# A nanobody interface with a DUF4440 protein

The binder covered a surface formed by a helix, a pair of strand segments and neighboring loops on a DUF4440 domain-containing protein from Methylophilaceae. All structures and effects described here were computed and remain unverified by measurement.

Target sequence: MTNSDFNAVATQLNQAWDAAFNVKDHAQVVSFYDDEATVLPAGAGQVNGKDALLTFWQGAIASGIVDHKLELIHAEADGNLAFQRGHWSAAVVNAEGQRQSFSGNVHLLYRKQADGNWKLLSHIWN

Starting nanobody sequence: QVQLVESGGGLVQAGGSLRLSCAVSGRTSSNQPIGWFRQAPGKEREFVATILGLFAITLYADSVKGRFTISRDTAKNMVFLQMNSLKIEDTALYYCAVDGEDLLRFSTSAERYKYWGQGTQVTVSS

Backbone model:
Amino acid sequence: MTNSDFNAVATQLNQAWDAAFNVKDHAQVVSFYDDEATVLPAGAGQVNGKDALLTFWQGAIASGIVDHKLELIHAEADGNLAFQRGHWSAAVVNAEGQRQSFSGNVHLLYRKQADGNWKLLSHIWN
Amino acid sequence: QVQLVESGGGLVQAGGSLRLSCAVSGRTSSNQPIGWFRQAPGKEREFVATILGLFAITLYADSVKGRFTISRDTAKNMVFLQMNSLKIEDTALYYCAVDGEDLLRFSTSAERYKYWGQGTQVTVSS
Repeated sequence: MTNSDFNAVATQLNQAWDAAFNVKDHAQVVSFYDDEATVLPAGAGQVNGKDALLTFWQGAIASGIVDHKLELIHAEADGNLAFQRGHWSAAVVNAEGQRQSFSGNVHLLYRKQADGNWKLLSHIWN
Repeated sequence: QVQLVESGGGLVQAGGSLRLSCAVSGRTSSNQPIGWFRQAPGKEREFVATILGLFAITLYADSVKGRFTISRDTAKNMVFLQMNSLKIEDTALYYCAVDGEDLLRFSTSAERYKYWGQGTQVTVSS
């Protein structure tokens, strides 16, 4: 796969991830992750493996995080590994319905699966 | 039953700094939002800051943005409020508070919080 091909793949993966999160389907969100995946949230401890990821993303949704968007800056693949640098944005809605927006930088590392699909192996943001 | 104990208050000169601590006992989960509130003489309790434990998302009242920093040690079930560039109007009794429901959205309204500490006095002198 060429580097330009992976930019298109990463864009599609971003859209699928955002769609799953924004319809509040935490199980579908976790389906994008490798069995050995680690999530590294800003200012918090790491989240390892699919059971912990289910709890983590369910908690994000329950906390009122909405309107998540991943925007690609650059992506490359080499063999069975690929990465993306991007921007994320989201809002949080508190119990009173008040909305605040947040954004930052994101790095995603992917591993190619035996079926040829790409899954998230590492996901970190600030 | 949840109990909260604030510490770190005291007398400080304007422009100075203090670090408040909140020890939470009776719960092992770090998922609940923990907020800081303050009450100046003759005023109602007002929101200061909150942290969403799973995501390190921090939210501040406009009056303290840029001067105060909230942080959390989830392993020790402690929350901290670093207060820099203190002003006379920061003089208040400072409380930490926890909503009684797991994974609920944070609130800027004191009425939503079930569990409160005794408070720690911060007095800022000219």

Numbering is sequential along each chain rather than by an antibody scheme. All mutations were in the binder, and target residues are labeled as such. Each design was made from, and compared with, the best so far, called the reference.

Initially, the binder's CDR2 loop lay against the target's helix and strands, while CDR3 reached the target loop carrying Ala95 and Glu96.

## CDR3 beside target Glu96

Design 1 combined Ser109Asp and Arg112Lys. Both original residues grazed target Glu96, and Arg112 also grazed target Ala95. We would call the pair neutral for predicted binding. Lys112 formed a salt bridge with target Glu96, but Asp109 placed a negative charge beside the same glutamate, so attraction and repulsion may have canceled.

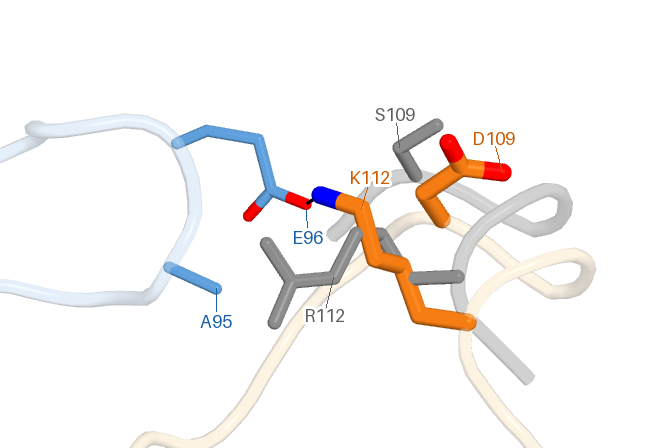
Arg112Lys and Ser109Asp near target Ala95 and Glu96, with old side chains gray, new ones orange and target residues blue. Throughout, dashed lines are the polar contacts of just the one model drawn; the text goes by what most predictions agree on, which may be fewer bonds.

## CDR2 at the helix and CDR3 position 108

Design 2 carried Leu52Lys, Phe55Leu and Thr108Tyr. Leu52 had grazed target Val92, Phe55 had rested against target Phe56, Gly59, Ala60, Ser63 and Ile65, and Thr108 had made a backbone hydrogen bond to target Glu96. With these mutations, predicted affinity fell. The binder could not be placed reliably, leaving no contacts to explain the loss.

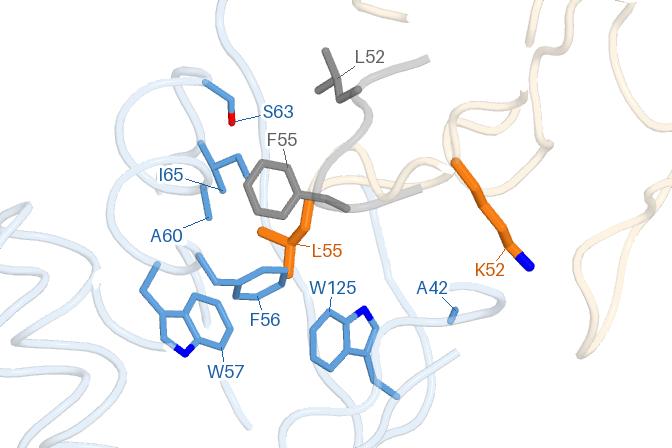
Phe55Leu and Leu52Lys with target Phe56, Ala60, Ser63 and Ile65.

Design 3 replaced the same residues through Leu52Phe, Phe55Leu and Thr108Tyr. Calculations indicated that this set was neutral toward complex formation. Phe52 leaned on target Val92, Leu55 met target Phe56, Ala60, Ile65 and Trp125, and Tyr108 hydrogen-bonded to target Gln100 instead of Glu96. Only position 52 differed from design 2, implicating lysine there, perhaps because its charge was costly to bury.

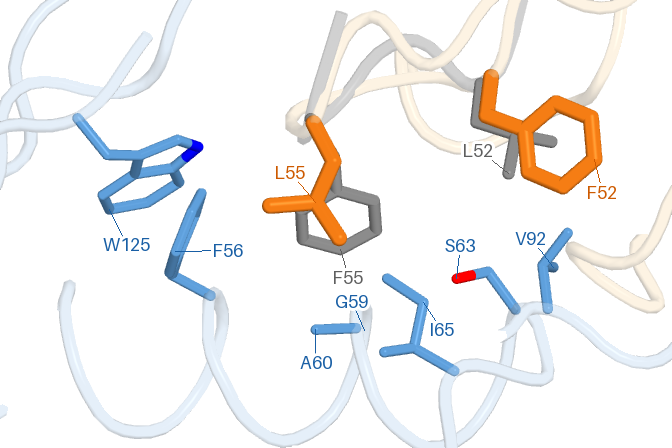
Phe55Leu and Leu52Phe with target Phe56, Ile65, Val92 and Trp125.

Design 4 introduced Phe55Val at the helix contact and Thr108Ile beside target Glu96. For this variant, the modeled strength of binding persisted. Val55 still reached target Phe56, Ala60 and Ile65, while Ile108 lay against target Glu96 and kept the backbone hydrogen bond. A small hydrophobic side chain apparently sufficed at position 55.

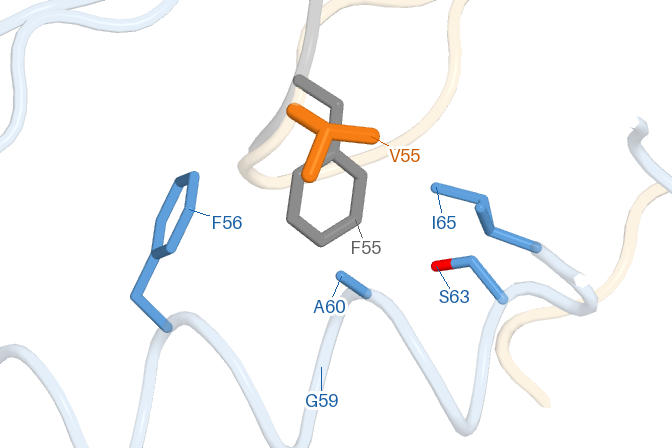
Phe55Val with target Phe56, Ala60 and Ile65.

Design 5 altered the same sites with Phe55Ser and Thr108His, and added Thr58Tyr at a residue lightly touching target Phe102. Predicted affinity declined from the reference. No dependable binding geometry emerged. Serine may have covered the hydrophobic patch poorly, although its effect was not isolated.

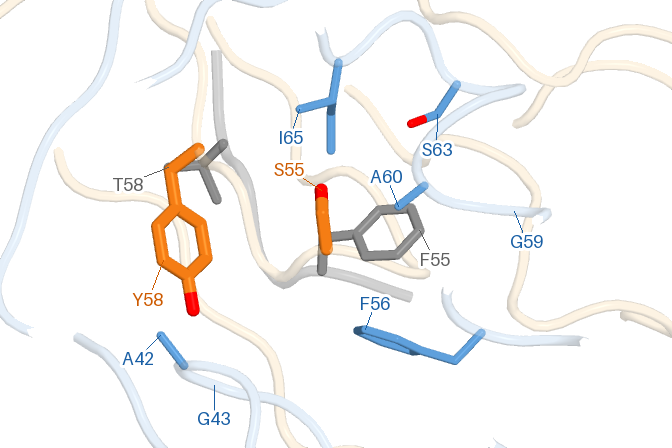
Phe55Ser and Thr58Tyr with target Gly43, Phe56, Ala60 and Ile65.

## CDR2 and CDR3 along the target loops

Design 6 paired Ala56Gly with Phe106Met. Ala56 had contacted target Gly43, while Phe106 had lain against target Val92 and Asn94 and shared a backbone hydrogen bond with target Ala95. The pair was predicted to benefit binding, and this design became the reference.

Gly56 only brushed target Ala42, and Met106 kept the contacts with target Val92 and Ala95. Target Ser63 gained packing from binder Leu52 and a backbone hydrogen bond from binder Leu104. The smaller glycine and more flexible methionine may have let both loops settle around the helix end, but neither could be credited alone.

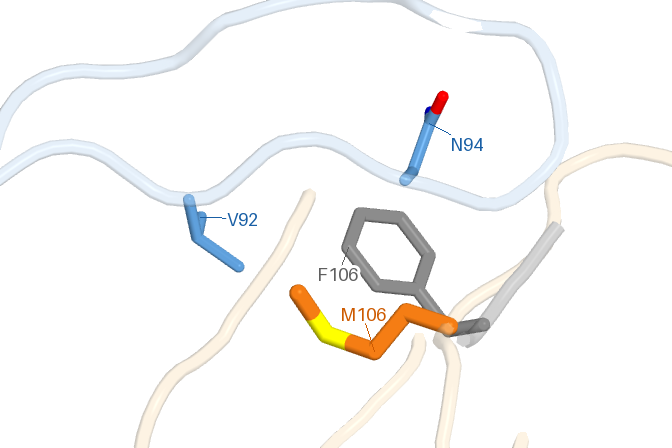
Phe106Met with target Val92 and Asn94.

Design 7 combined Asp102Tyr and Ser107Ala. Asp102 had no persistent target contact, whereas Ser107 hydrogen-bonded to target Glu96. We would call the pair a heavy loser for predicted binding. The complex could not be modeled with confidence. Alanine lacks serine's hydrogen-bonding hydroxyl, and replacing Asp102 may also have disturbed the shape of CDR3.

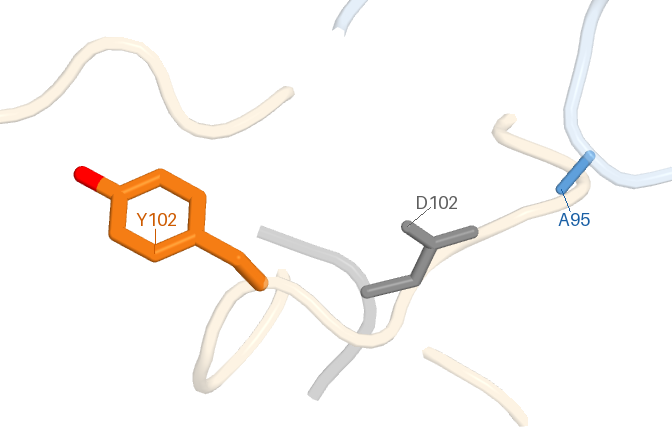
Asp102Tyr near target Ala95, with the variant laid onto the earlier design's pose.

Design 8 carried Phe55Val, Asp102Glu and Thr108Ser. Phe55 had covered the target helix, Asp102 had lacked a steady partner, and Thr108 had bonded to target Glu96. With these mutations, computed affinity fell sharply. The binder's placement was again uncertain. Because Val55 and other changes at 108 had been tolerated earlier, suspicion fell on Asp102Glu, though the reference had since changed.

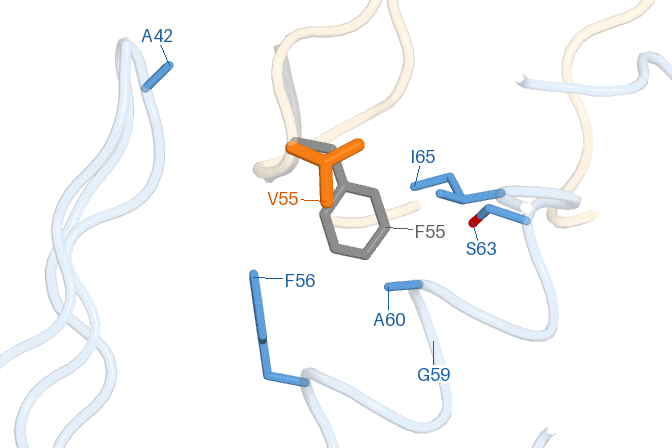
Phe55Val with target Phe56, Gly59, Ala60 and Ser63.

## Between the helix end and the strands

Design 9 combined Leu52Asn, Phe55Val and Ile57Leu. Leu52 had contacted target Ser63, Phe55 the target helix, and Ile57 target Ile65 and Phe102. Calculations indicated that the set favored complex formation, and it was carried forward as the reference.

Asn52 hydrogen-bonded to target Ser63, while binder Leu104 exchanged its bond to that serine for packing. Val55 met target Phe56, Ala60 and Ile65, and Leu57 added target Val92 to isoleucine's contacts. A polar partner for the serine and fuller coverage of the hydrophobic strand surface were both plausible contributors.

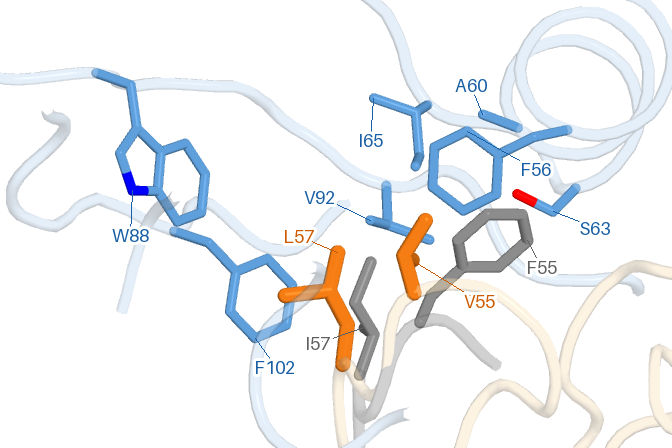
Phe55Val and Ile57Leu with target Phe56, Ile65, Val92 and Phe102.

Design 10 introduced Leu57Phe, Thr58Ile and Leu104Arg. Leu57 had spanned target Ile65, Val92 and Phe102, Thr58 had grazed target Gln100 and Phe102, and Leu104 had rested on target Ala62 and Ser63. For this variant, the predicted strength of binding shrank greatly. Phe57 no longer lay against target Phe102, binder Val55 lost target Ile65, and Ile58 and Arg104 made only glancing contacts. The rigid aromatic ring may have fitted poorly where leucine had sat.

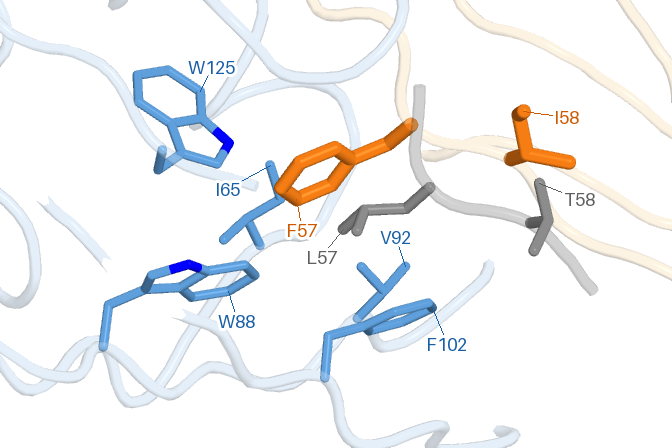
Leu57Phe and Thr58Ile with target Ile65, Trp88, Val92 and Phe102.

Design 11 combined Thr28Ile, Thr58Ser and Leu104Arg. Thr28 in CDR1 had no lasting target contact, while Thr58 and Leu104 lay by the strands and helix end, respectively. Predicted affinity improved, making this design the reference.

Ile28 found no partner, and Ser58 and Arg104 touched the target only lightly. Binder Leu54, Leu59 and Leu103 gained contacts with target Thr55, Val92 and Gln58, respectively, while some other CDR2 contacts lapsed, suggesting an indirect effect on how the loops sat. Since Arg104 was shared with design 10, that earlier loss more likely arose at position 57 or 58.

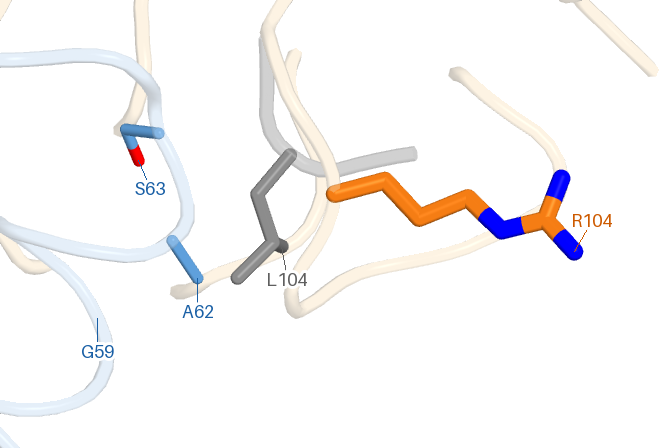
Leu104Arg with target Gly59, Ala62 and Ser63.

## The rim of the interface

Design 12 carried Asn31Thr, Ala110Pro and Arg112Lys. Asn31 had brushed target Gly59 and Ser63, Ala110 had no stable contact, and Arg112 had grazed target Ala95. The set was predicted to be detrimental to binding. Thr31 and Pro110 lacked steady partners, and Lys112 only skimmed target Glu96. CDR2 appeared to shift: Leu54 traded target Thr55 for Gly59, and binder Leu57 and Leu59 lost target Val92. Regained contacts with target Ile65 and Gln100 apparently did not compensate.

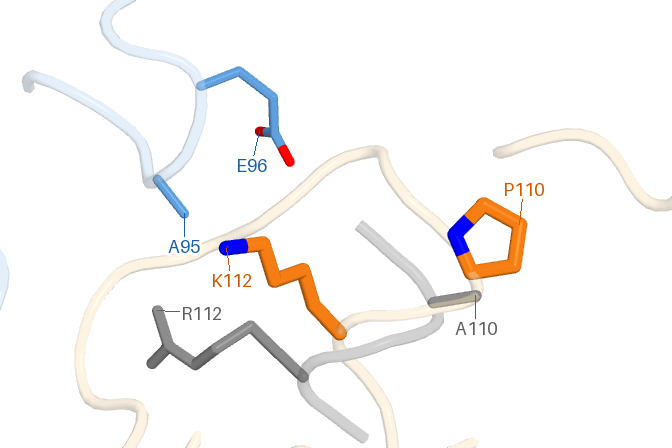
Arg112Lys and Ala110Pro with target Ala95 and Glu96.

Design 13 made only the peripheral CDR3 mutations, Ala110Pro and Arg112Lys. We would call this pair a loser for modeled binding. The new residues again made little or no contact, while binder Asn52 lost its bond to target Ser63 and binder Leu57 lost target Val92. Asn31Thr was therefore not required for a decline.

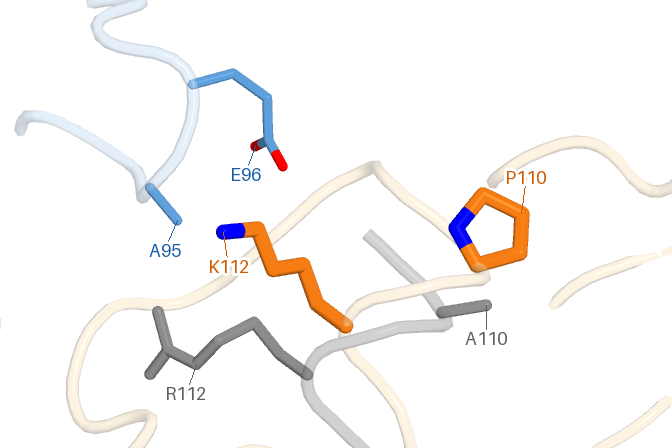
Arg112Lys and Ala110Pro beside target Ala95 and Glu96.

Design 14 paired Asn31Thr and Arg112Lys, replacing the light contacts with the helix and target Ala95. With these mutations, predicted affinity fell steeply. Contacts changed as in design 12 and did not explain the larger loss. Lys112 was common to these three designs, without the salt bridge seen in design 1, but was never tested alone.

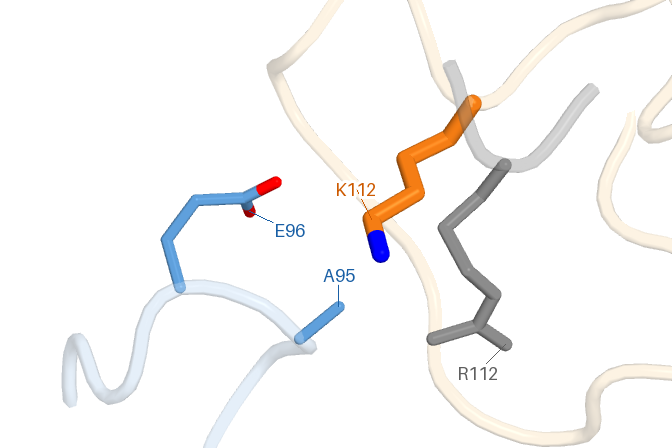
Arg112Lys with target Ala95 and Glu96.

Design 15 combined Gly53Pro, Ala110Pro and Lys114Leu. Gly53 had grazed target Ala44, and the other two had no consistent contact. Calculations indicated that the set disfavored complex formation. Contacts at the mutated sites were unchanged, yet binder Leu57 and Leu59 again lost target Val92. Proline restricts the backbone and may have shifted either loop.

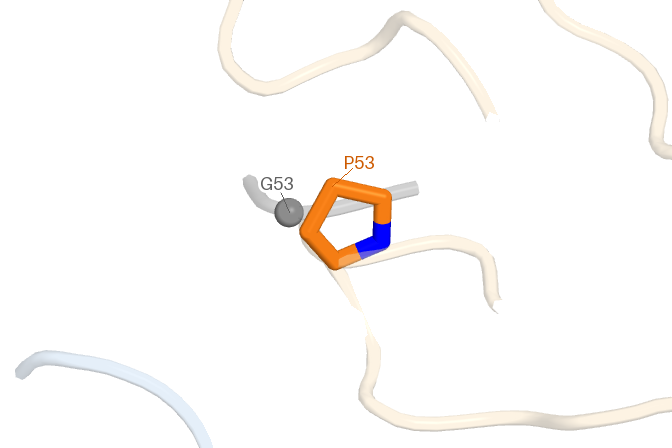
Gly53Pro, with no target residue close enough to be drawn.

Design 16 joined Asn31Thr and Gly53Pro, at residues that had skimmed the helix and target Ala44. For this variant, the computed strength of binding shrank. Thr31 lost the helix contact, Pro53 still grazed target Ala44, and binder Leu54 and Leu57 lost target Thr55 and Val92, respectively. Those last two losses recurred throughout designs 12 to 16, suggesting that different rim mutations unsettled CDR2 in a similar way.

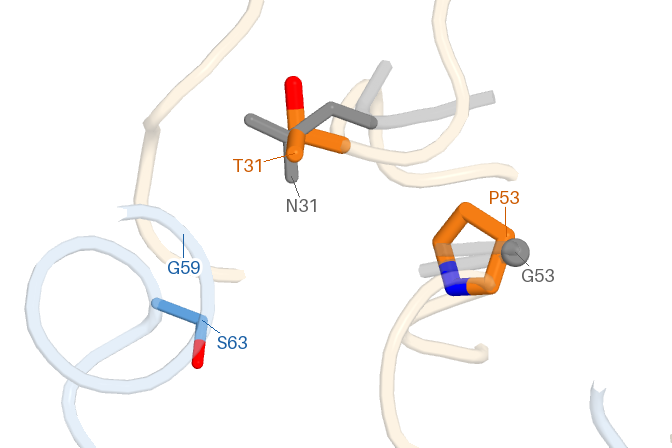
Asn31Thr and Gly53Pro with target Gly59 and Ser63.

## The helix around target Thr55 and Gln58

Design 17 introduced Gly53His, near target Ala44, and Leu54Asn, where leucine had lain against target Thr55 and Phe56. Predicted affinity showed no clear departure from the reference, which was retained. His53 brushed target Gly43 and Ala44, and Asn54 only skimmed target Ala44, Thr55 and Phe56. Close packing at position 54 thus seemed dispensable, unless histidine compensated.

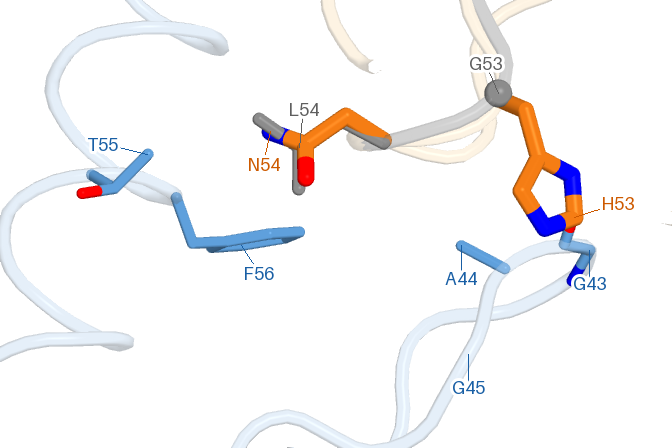
Leu54Asn and Gly53His with target Gly43, Ala44, Thr55 and Phe56.

Design 18 combined Leu54Arg at that same helix contact with Leu103Arg, where leucine had rested on target Gln58 and Ala62. The pair was predicted to be strongly detrimental to binding. Arg54 kept contact with target Phe56, but Arg103 had no steady partner. Binder Arg105 and Met106 lost their backbone hydrogen bonds to target Ala62 and Ser63, respectively. Leu103 may have held CDR3 against the helix, although the added charge at position 54 could also have contributed.

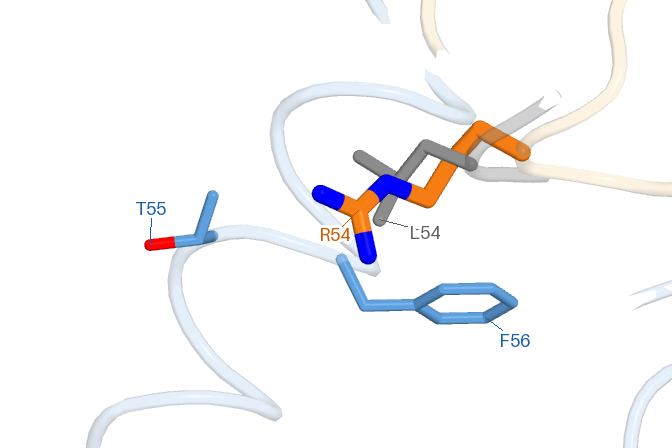
Leu54Arg with target Thr55 and Phe56.

## The overall interface

Design 11 was the best overall and was predicted to bind far better than the start. It carried Thr28Ile, Leu52Asn, Phe55Val, Ala56Gly, Ile57Leu, Thr58Ser, Leu104Arg and Phe106Met, and its interface was modeled with confidence.

Final sequence: QVQLVESGGGLVQAGGSLRLSCAVSGRISSNQPIGWFRQAPGKEREFVATINGLVGLSLYADSVKGRFTISRDTAKNMVFLQMNSLKIEDTALYYCAVDGEDLRRMSTSAERYKYWGQGTQVTVSS

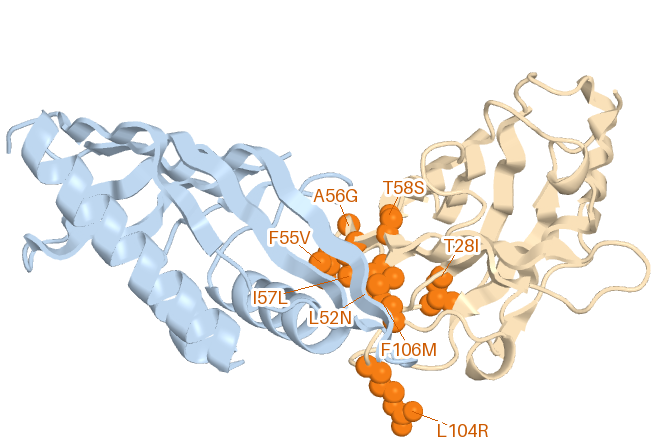
The whole final complex, with the target pale blue, the binder pale orange and side chains that differ from the start as orange spheres.

In CDR2, the predictions favored aliphatic side chains over the target's hydrophobic surface: Val55 on the helix, Leu57 across target Ile65, Val92 and Phe102, and Leu59 alongside it. They also favored combinations with an uncharged hydrogen-bonding partner for target Ser63 at position 52 and small residues at 56 and 58.

In CDR3, the favored arrangement placed Leu103 against target Gln58 and Ala62, bonded the backbones of Arg105 and Met106 to the helix end and target Ala95, and offered Ser107 and Thr108 to target Glu96. Positions 54 and 108 tolerated some variety.

The predictions argued against lysine at binder position 52. With less certainty, because mutations came in groups, they also argued against serine at 55, bulky residues at 57 and 58, arginine at 54 and 103, proline at 53 or 110, and the tested replacements of Asn31, Asp102, Ser107 and Arg112.